Mutating a nanobody against a GCN5-related N-acetyltransferase

The target is a GCN5-related N-acetyltransferase from Eubacteriales.

Target sequence: MNIKLVHTISVEDYNDLRSGVGWETLENEQAQRGIENTYYLVAAIKDERTIGLTRVISDGGYIALIADVIVNPDYQGQGIGKMLVEDALTFIETHLGKDELMVMVNLMAAKGKEKFYEKCGLRVRPNNEAGAGMCLYFNKK

Starting nanobody, numbered sequentially rather than by an antibody scheme: QVQLQESGGGLVQAGGSLRLSCAVSGIDLSINAMYWYRQAPGKQRELVAIIFTDDSTFYADSAKGRFTISRDNTKNTVYLQMDNLKPEDTAVYYCNAFYKKKDYWGQGTQVTVSS

In silico complex, binder last:
Amino acid sequence: MNIKLVHTISVEDYNDLRSGVGWETLENEQAQRGIENTYYLVAAIKDERTIGLTRVISDGGYIALIADVIVNPDYQGQGIGKMLVEDALTFIETHLGKDELMVMVNLMAAKGKEKFYEKCGLRVRPNNEAGAGMCLYFNKK
Amino acid sequence: QVQLQESGGGLVQAGGSLRLSCAVSGIDLSINAMYWYRQAPGKQRELVAIIFTDDSTFYADSAKGRFTISRDNTKNTVYLQMDNLKPEDTAVYYCNAFYKKKDYWGQGTQVTVSS
């Protein structure tokens, strides 16, 4: 298996990964702005095909959001998702948590993926200290 | 200034072992993930192994069970122990880091496995 990691992605590949897991594709300009403003991006390429992605959204301060944890269904179950999330967490620790600075890392787990993220070191909400995550969609089809 | 310098390559017979080293300066290994890649003649560079800051690892299928990535934070050095080497493992091996949004590569070390 010939895998390499890269730190950018085309809009076409990004939308292909999204559609491959049943998510809506994004309008090109919206996708491009998101990619360009991503604080850290790691993508896995196998045989010149982008097969996995993780993005870190942050302003460089104490808050980081891990988003778009996607692995092409044909390549799931091989540890690629965990590797990408661990790579993102390590980047966050190194670059945002430098000098022992506190960083809060958030994500919105897909239903049924909570144990996967717990194994990566994240805590499920709600819990004794924190309430549930919250989301809202505008213009969802 | 970030520098990565590989060593420990060489010629080895099939079934043998080698230990590669990557001396790192300008990046603190205790807080940065490190990668080994390899490139065989006429092929694209491919990921071999990752070590994360908590010592968890990832291995490409070609490396699982035969190769072990490790590090010594006091020496700021990353290792790749390669056992049961096969002719297909012949390649230039590179250590790599992604730091401050830039890829850094060593010069590479040649591993040649004869039958």

The structures and binding effects described here are computed predictions, not measurements.

Problem: I'm tempted to drop Phe52→Tyr with Thr53→Ile from the panel. In CDR2, Phe52 rests against target Glu86 and Asp87, while Thr53 touches target Thr90 and hydrogen-bonds to target Glu93. Would that mean missing a better binder?

Solution: No, drop it; predicted binding declines steeply, and no reliable pose emerges. Isoleucine cannot keep the hydrogen bond, which may matter, but either mutation could be responsible.

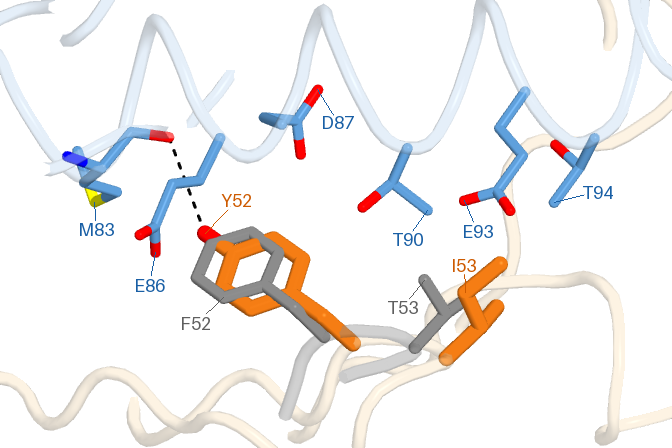
Phe52→Tyr and Thr53→Ile near target Glu86, Asp87, Thr90 and Glu93, with old side chains gray, new ones orange and target residues blue. Dashes in these pictures mark polar contacts in a single prediction; the text goes by what most predictions agree on, which may be fewer bonds.

Problem: I'd welcome your opinion on whether Phe98→Leu with Asp103→Pro pushes affinity up or down. In CDR3, Phe98 nestles against target His7, Tyr40 and Phe91, and Asp103 grazes that same histidine.

Solution: Far down, in the prediction, with no trustworthy placement on the target. Leucine gives up a flat ring among aromatic neighbors, and proline restricts the backbone, so both are suspects.

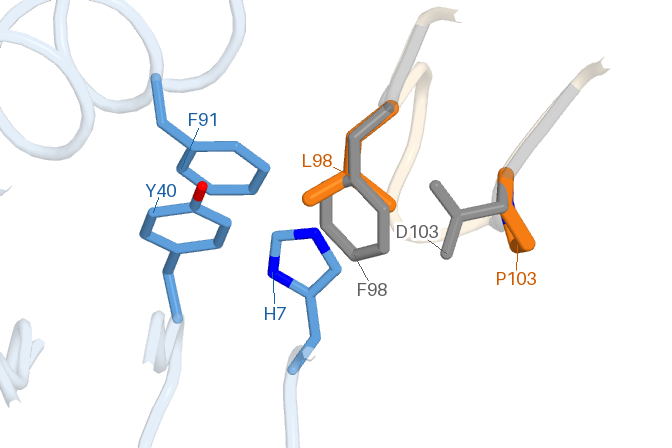
Phe98→Leu and Asp103→Pro, overlaid on the parent's pose, with target His7, Tyr40 and Phe91.

Problem: Tyr35 in CDR1 lies against target Leu5 and hydrogen-bonds to target Asp87. Should Tyr35→Arg be avoided when paired with Phe98→Met at the target's aromatic cluster?

Solution: Yes, predicted binding drops sharply, and the pose is uncertain. Arginine could in principle pair with the aspartate, but the trial replaces two interface rings with flexible chains, which probably pack less well.

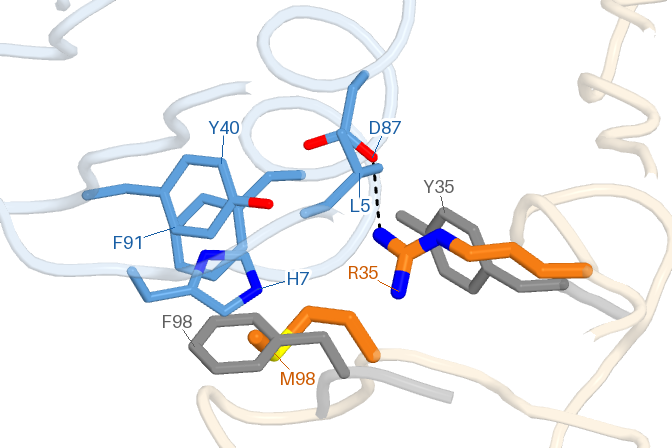
Tyr35→Arg and Phe98→Met with target Leu5, His7, Tyr40, Asp87 and Phe91.

Problem: Ser56 in CDR2 only brushes target Glu86, and Tyr99 in CDR3 only brushes target His95. Is Ser56→Thr with Tyr99→Arg likely to strengthen binding?

Solution: No, it probably weakens it. The variant has no dependable pose, and such faint original contacts do not explain the loss.

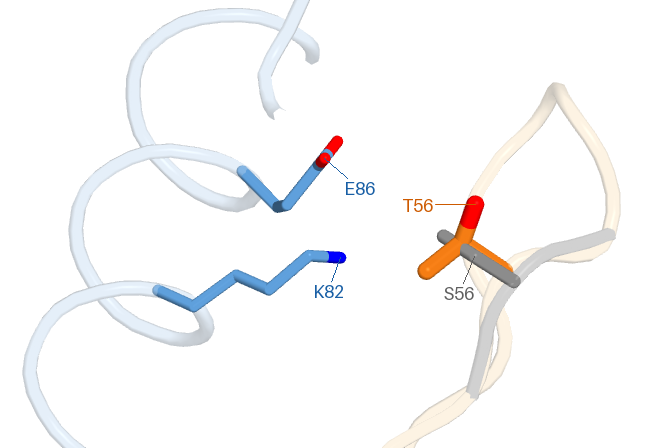
Ser56→Thr beside target Lys82 and Glu86.

Problem: I'm inclined to leave out Ile50→Leu with Thr53→Lys. In CDR2, Ile50 presses on target Met83, and Thr53 meets target Thr90 and Glu93. Would I miss a better binder?

Solution: No; expected binding falls a long way, leaving no convincing pose. Lysine's charge suits a glutamate, but its length may not suit this spot. The reshaped side chain at 50 could also be to blame.

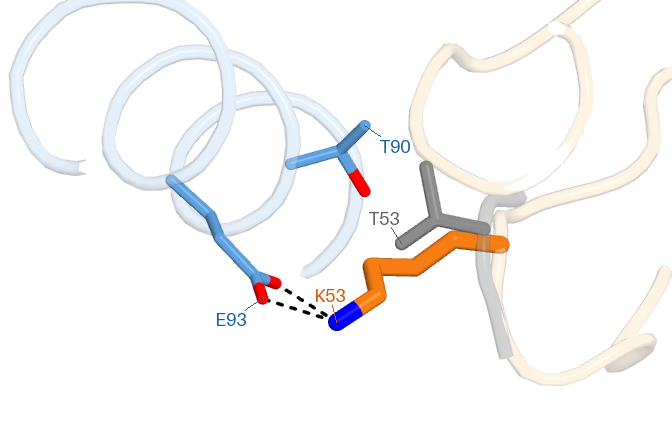
Thr53→Lys beside target Thr90 and Glu93.

Problem: Do Asn32→Tyr, Ser56→Lys, Phe58→Trp and Lys101→Ile together push affinity up or down? Asn32 in CDR1 skims target Thr90, Thr94 and His95. In CDR2, Ser56 skims target Glu86 and Phe58 contacts target Met83. Lys101 in CDR3 leans on target Tyr39 and hydrogen-bonds to its backbone.

Solution: Down, by a wide predicted margin, and the binder cannot be placed reliably. Three side chains grow and one loses its hydrogen-bonding group, so crowding and a lost polar contact are both plausible.

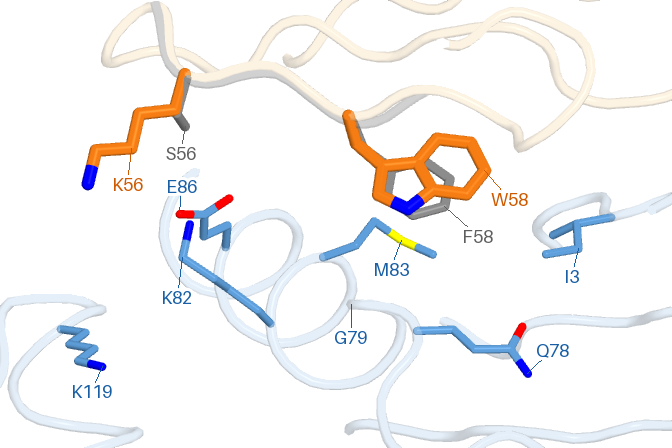
Phe58→Trp and Ser56→Lys, overlaid on the parent's pose, near target Lys82, Met83 and Glu86.

Problem: Should Thr53→Ser be avoided? The threonine sits against target Thr90 and offers its hydroxyl to target Glu93.

Solution: No, it boosts predicted binding, and this variant becomes the parent sequence. Ser53 keeps the hydrogen bond but no longer packs against target Thr90, while the binder's Ile31 gains contact with target Thr94. Shedding a methyl group may let the loops settle more snugly against the helix.

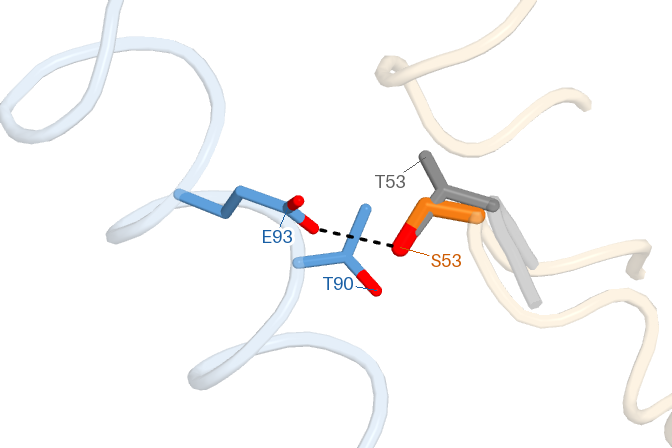
Thr53→Ser beside target Thr90 and Glu93.

Problem: Is Phe98→His likely to strengthen binding? The phenylalanine still sits among target His7, Tyr40 and Phe91.

Solution: No, it probably weakens it greatly, and no credible pose remains. As a lone mutation, it shows that position 98 itself is sensitive. Histidine's smaller, more polar ring likely fills the site poorly.

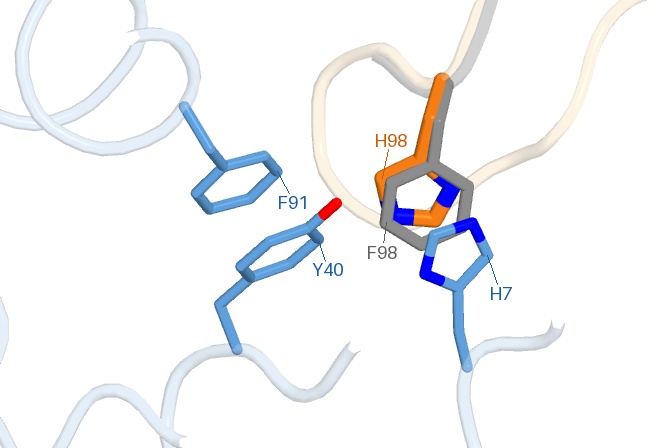
Phe98→His, overlaid on the parent's pose, with target His7, Tyr40 and Phe91.

Problem: I'm tempted to drop Ser56→Val, which replaces a serine that just reaches target Glu86. Would that mean missing a better binder?

Solution: No, drop it; computed binding declines. Val56 does pack against the glutamate, but a greasy side chain probably shields the charge from water without offering a hydrogen bond in return.

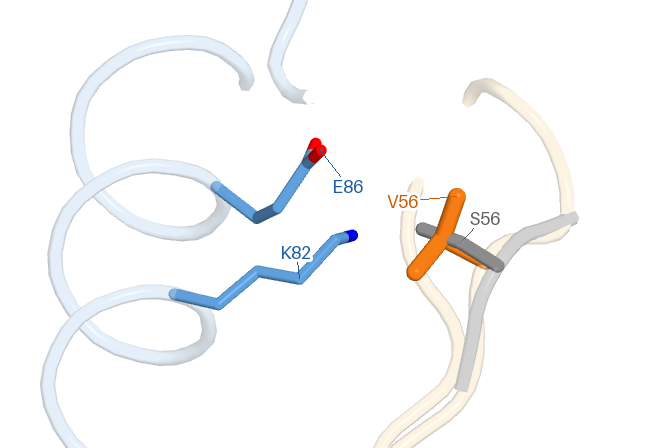
Ser56→Val beside target Lys82 and Glu86.

Problem: What is your opinion of Phe98→Trp, where the phenylalanine contacts target His7, Tyr40 and Phe91? Does affinity go up or down?

Solution: Down, and the predicted fall is large, with no well-defined pose. Aromatic character alone is not enough, and the double ring is probably too bulky.

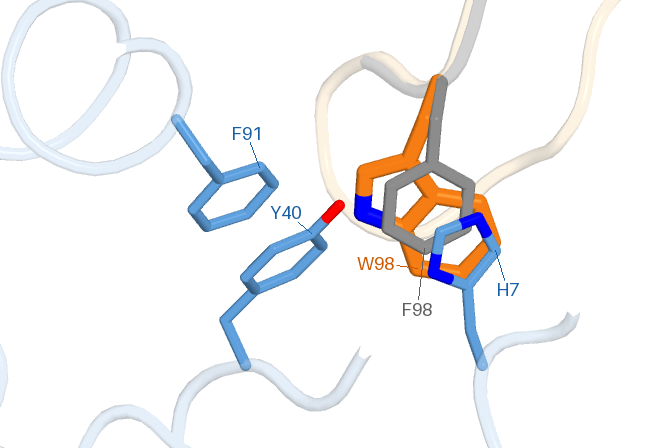
Phe98→Trp, overlaid on the parent's pose, with target His7, Tyr40 and Phe91.

Problem: Should Asp54→Leu with Phe98→Tyr be avoided? Asp54 in CDR2 lies close to the similarly charged target Glu86, and Phe98 occupies the target's aromatic cluster.

Solution: No, the pair improves predicted binding, and both mutations enter the parent sequence. Tyr98 retains the contacts with target His7, Tyr40 and Phe91, presumably because it keeps the six-membered ring. Leu54 makes no lasting contact, but removing the aspartate should relieve charge repulsion. Neither mutation can be credited alone.

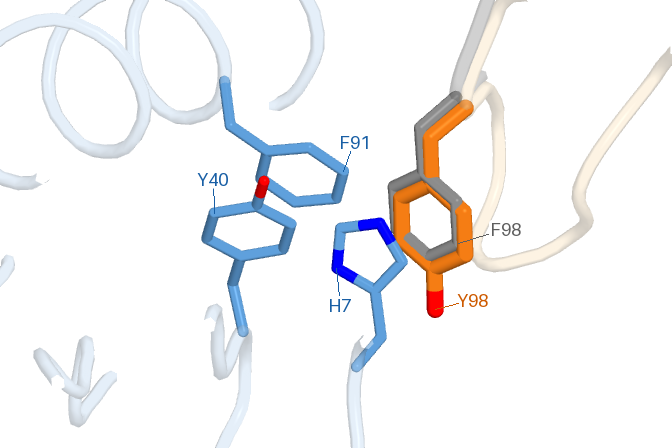
Phe98→Tyr with target His7, Tyr40 and Phe91.

Problem: Ile31 in CDR1 touches target Thr94 and hydrogen-bonds to it through the binder's backbone. Is Ile31→Arg likely to strengthen binding?

Solution: No, it is probably neutral, so the parent sequence stands. Arg31 keeps the backbone bond and forms a salt bridge with target Glu100, but loses the packing on target Thr94. The gain and loss may cancel.

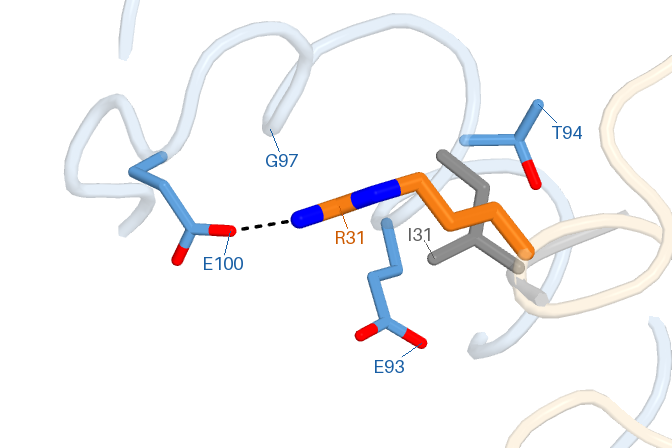
Ile31→Arg near target Glu93, Thr94 and Glu100.

Problem: I'm considering dropping the combination of Asn32→Thr, Phe52→Thr, Tyr98→Ala and Lys100→Thr. Asn32 now rests on target Thr94, Phe52 covers target Met83, Glu86 and Asp87, Tyr98 fills the aromatic cluster, and the backbone of Lys100 in CDR3 hydrogen-bonds to target His95. Would I lose a better binder?

Solution: No; predicted binding is far poorer, with no reliable pose. Removing two well-packed rings probably hollows out the interface, though the four effects cannot be separated.

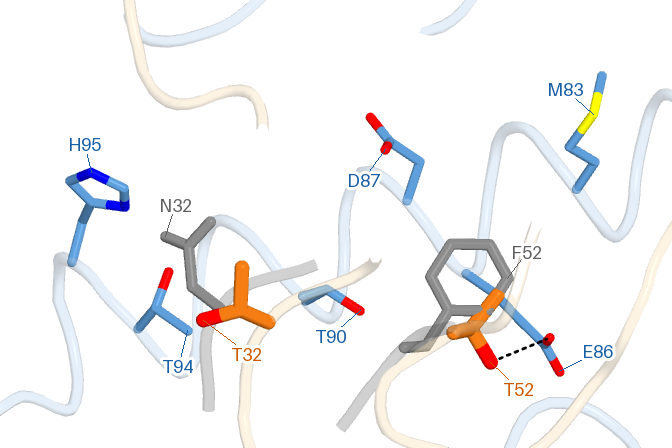
Phe52→Thr and Asn32→Thr near target Met83, Glu86, Asp87, Thr94 and His95.

Problem: In the current parent sequence, Ser56 hydrogen-bonds to target Glu86. Would you expect Ser56→Phe to push affinity up or down?

Solution: Steeply down, according to the prediction. Phe56 lies against target Lys82 and Glu86, but the hydrogen bond is gone. As with valine, nonpolar contact seems a poor substitute for a small hydroxyl beside these charges.

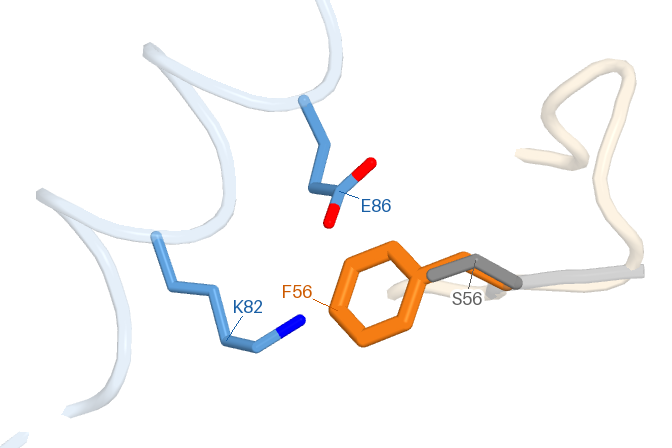
Ser56→Phe beside target Lys82 and Glu86.

Problem: Should Asp28→Lys, Leu29→Val, Ile31→Arg and Leu54→Ser, made together, be avoided? Asp28 and Leu29 in CDR1 and Leu54 in CDR2 have no persistent target contacts, while Ile31 holds target Thr94 through packing and a backbone hydrogen bond.

Solution: No, they boost predicted binding, and all four are kept. Arg31 preserves the backbone bond and this time packs against target Asp99, forming a salt bridge. Ser54 lightly touches target Glu86, Lys28 and Val29 make no steady contact, and the binder's Asp61 loses its contact with target Met1. Since Arg31 alone was neutral, the gain likely involves the other mutations, perhaps through a more positive CDR1 near acidic target residues.

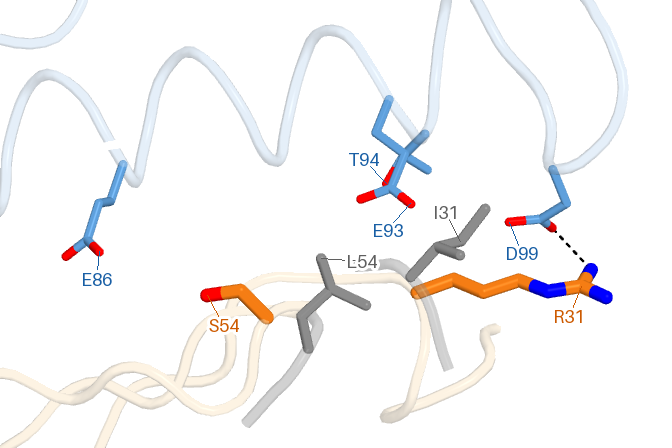
Ile31→Arg and Leu54→Ser near target Glu86, Glu93, Thr94 and Asp99.

That variant is the best overall, with a confidently modelled interface and far better predicted binding than the starting nanobody. It carries Asp28→Lys, Leu29→Val, Ile31→Arg, Thr53→Ser, Asp54→Ser and Phe98→Tyr.

Final sequence: QVQLQESGGGLVQAGGSLRLSCAVSGIKVSRNAMYWYRQAPGKQRELVAIIFSSDSTFYADSAKGRFTISRDNTKNTVYLQMDNLKPEDTAVYYCNAYYKKKDYWGQGTQVTVSS

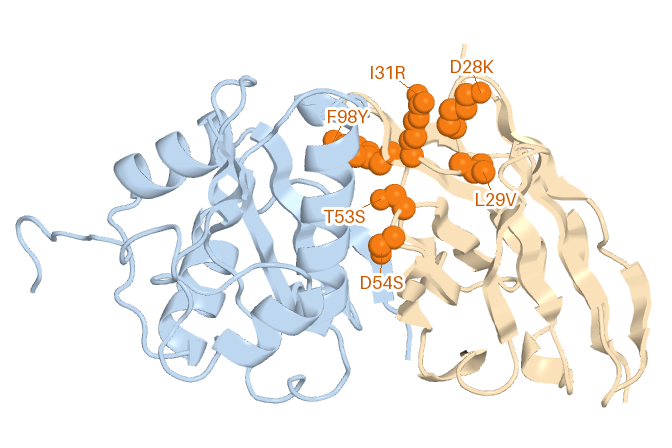
The final complex, with the target pale blue, the binder pale orange and the side chains that differ from the start as orange spheres.

The predictions favor a six-membered aromatic ring, tyrosine or phenylalanine, at binder position 98 against target His7, Tyr40 and Phe91. Histidine and tryptophan each fare badly there. They also favor keeping the binder's Tyr35 on target Leu5 and Asp87, and its hydrophobic Ile50, Phe52 and Phe58 around target Met83, although these were only changed in combinations. The binder's framework residues Tyr37 and Leu47, never mutated, hydrogen-bond to the backbone of the target's first strand.

Along the target's charged helical face, the predictions favor small polar side chains: binder Ser53 for target Glu93, and binder Ser56 for target Lys82 and Glu86. Arginine at binder position 31 can reach target Asp99 or Glu100, but shows no predicted gain alone. Avoid bulk at binder position 53, nonpolar side chains at 56, and probably a negative charge at 54.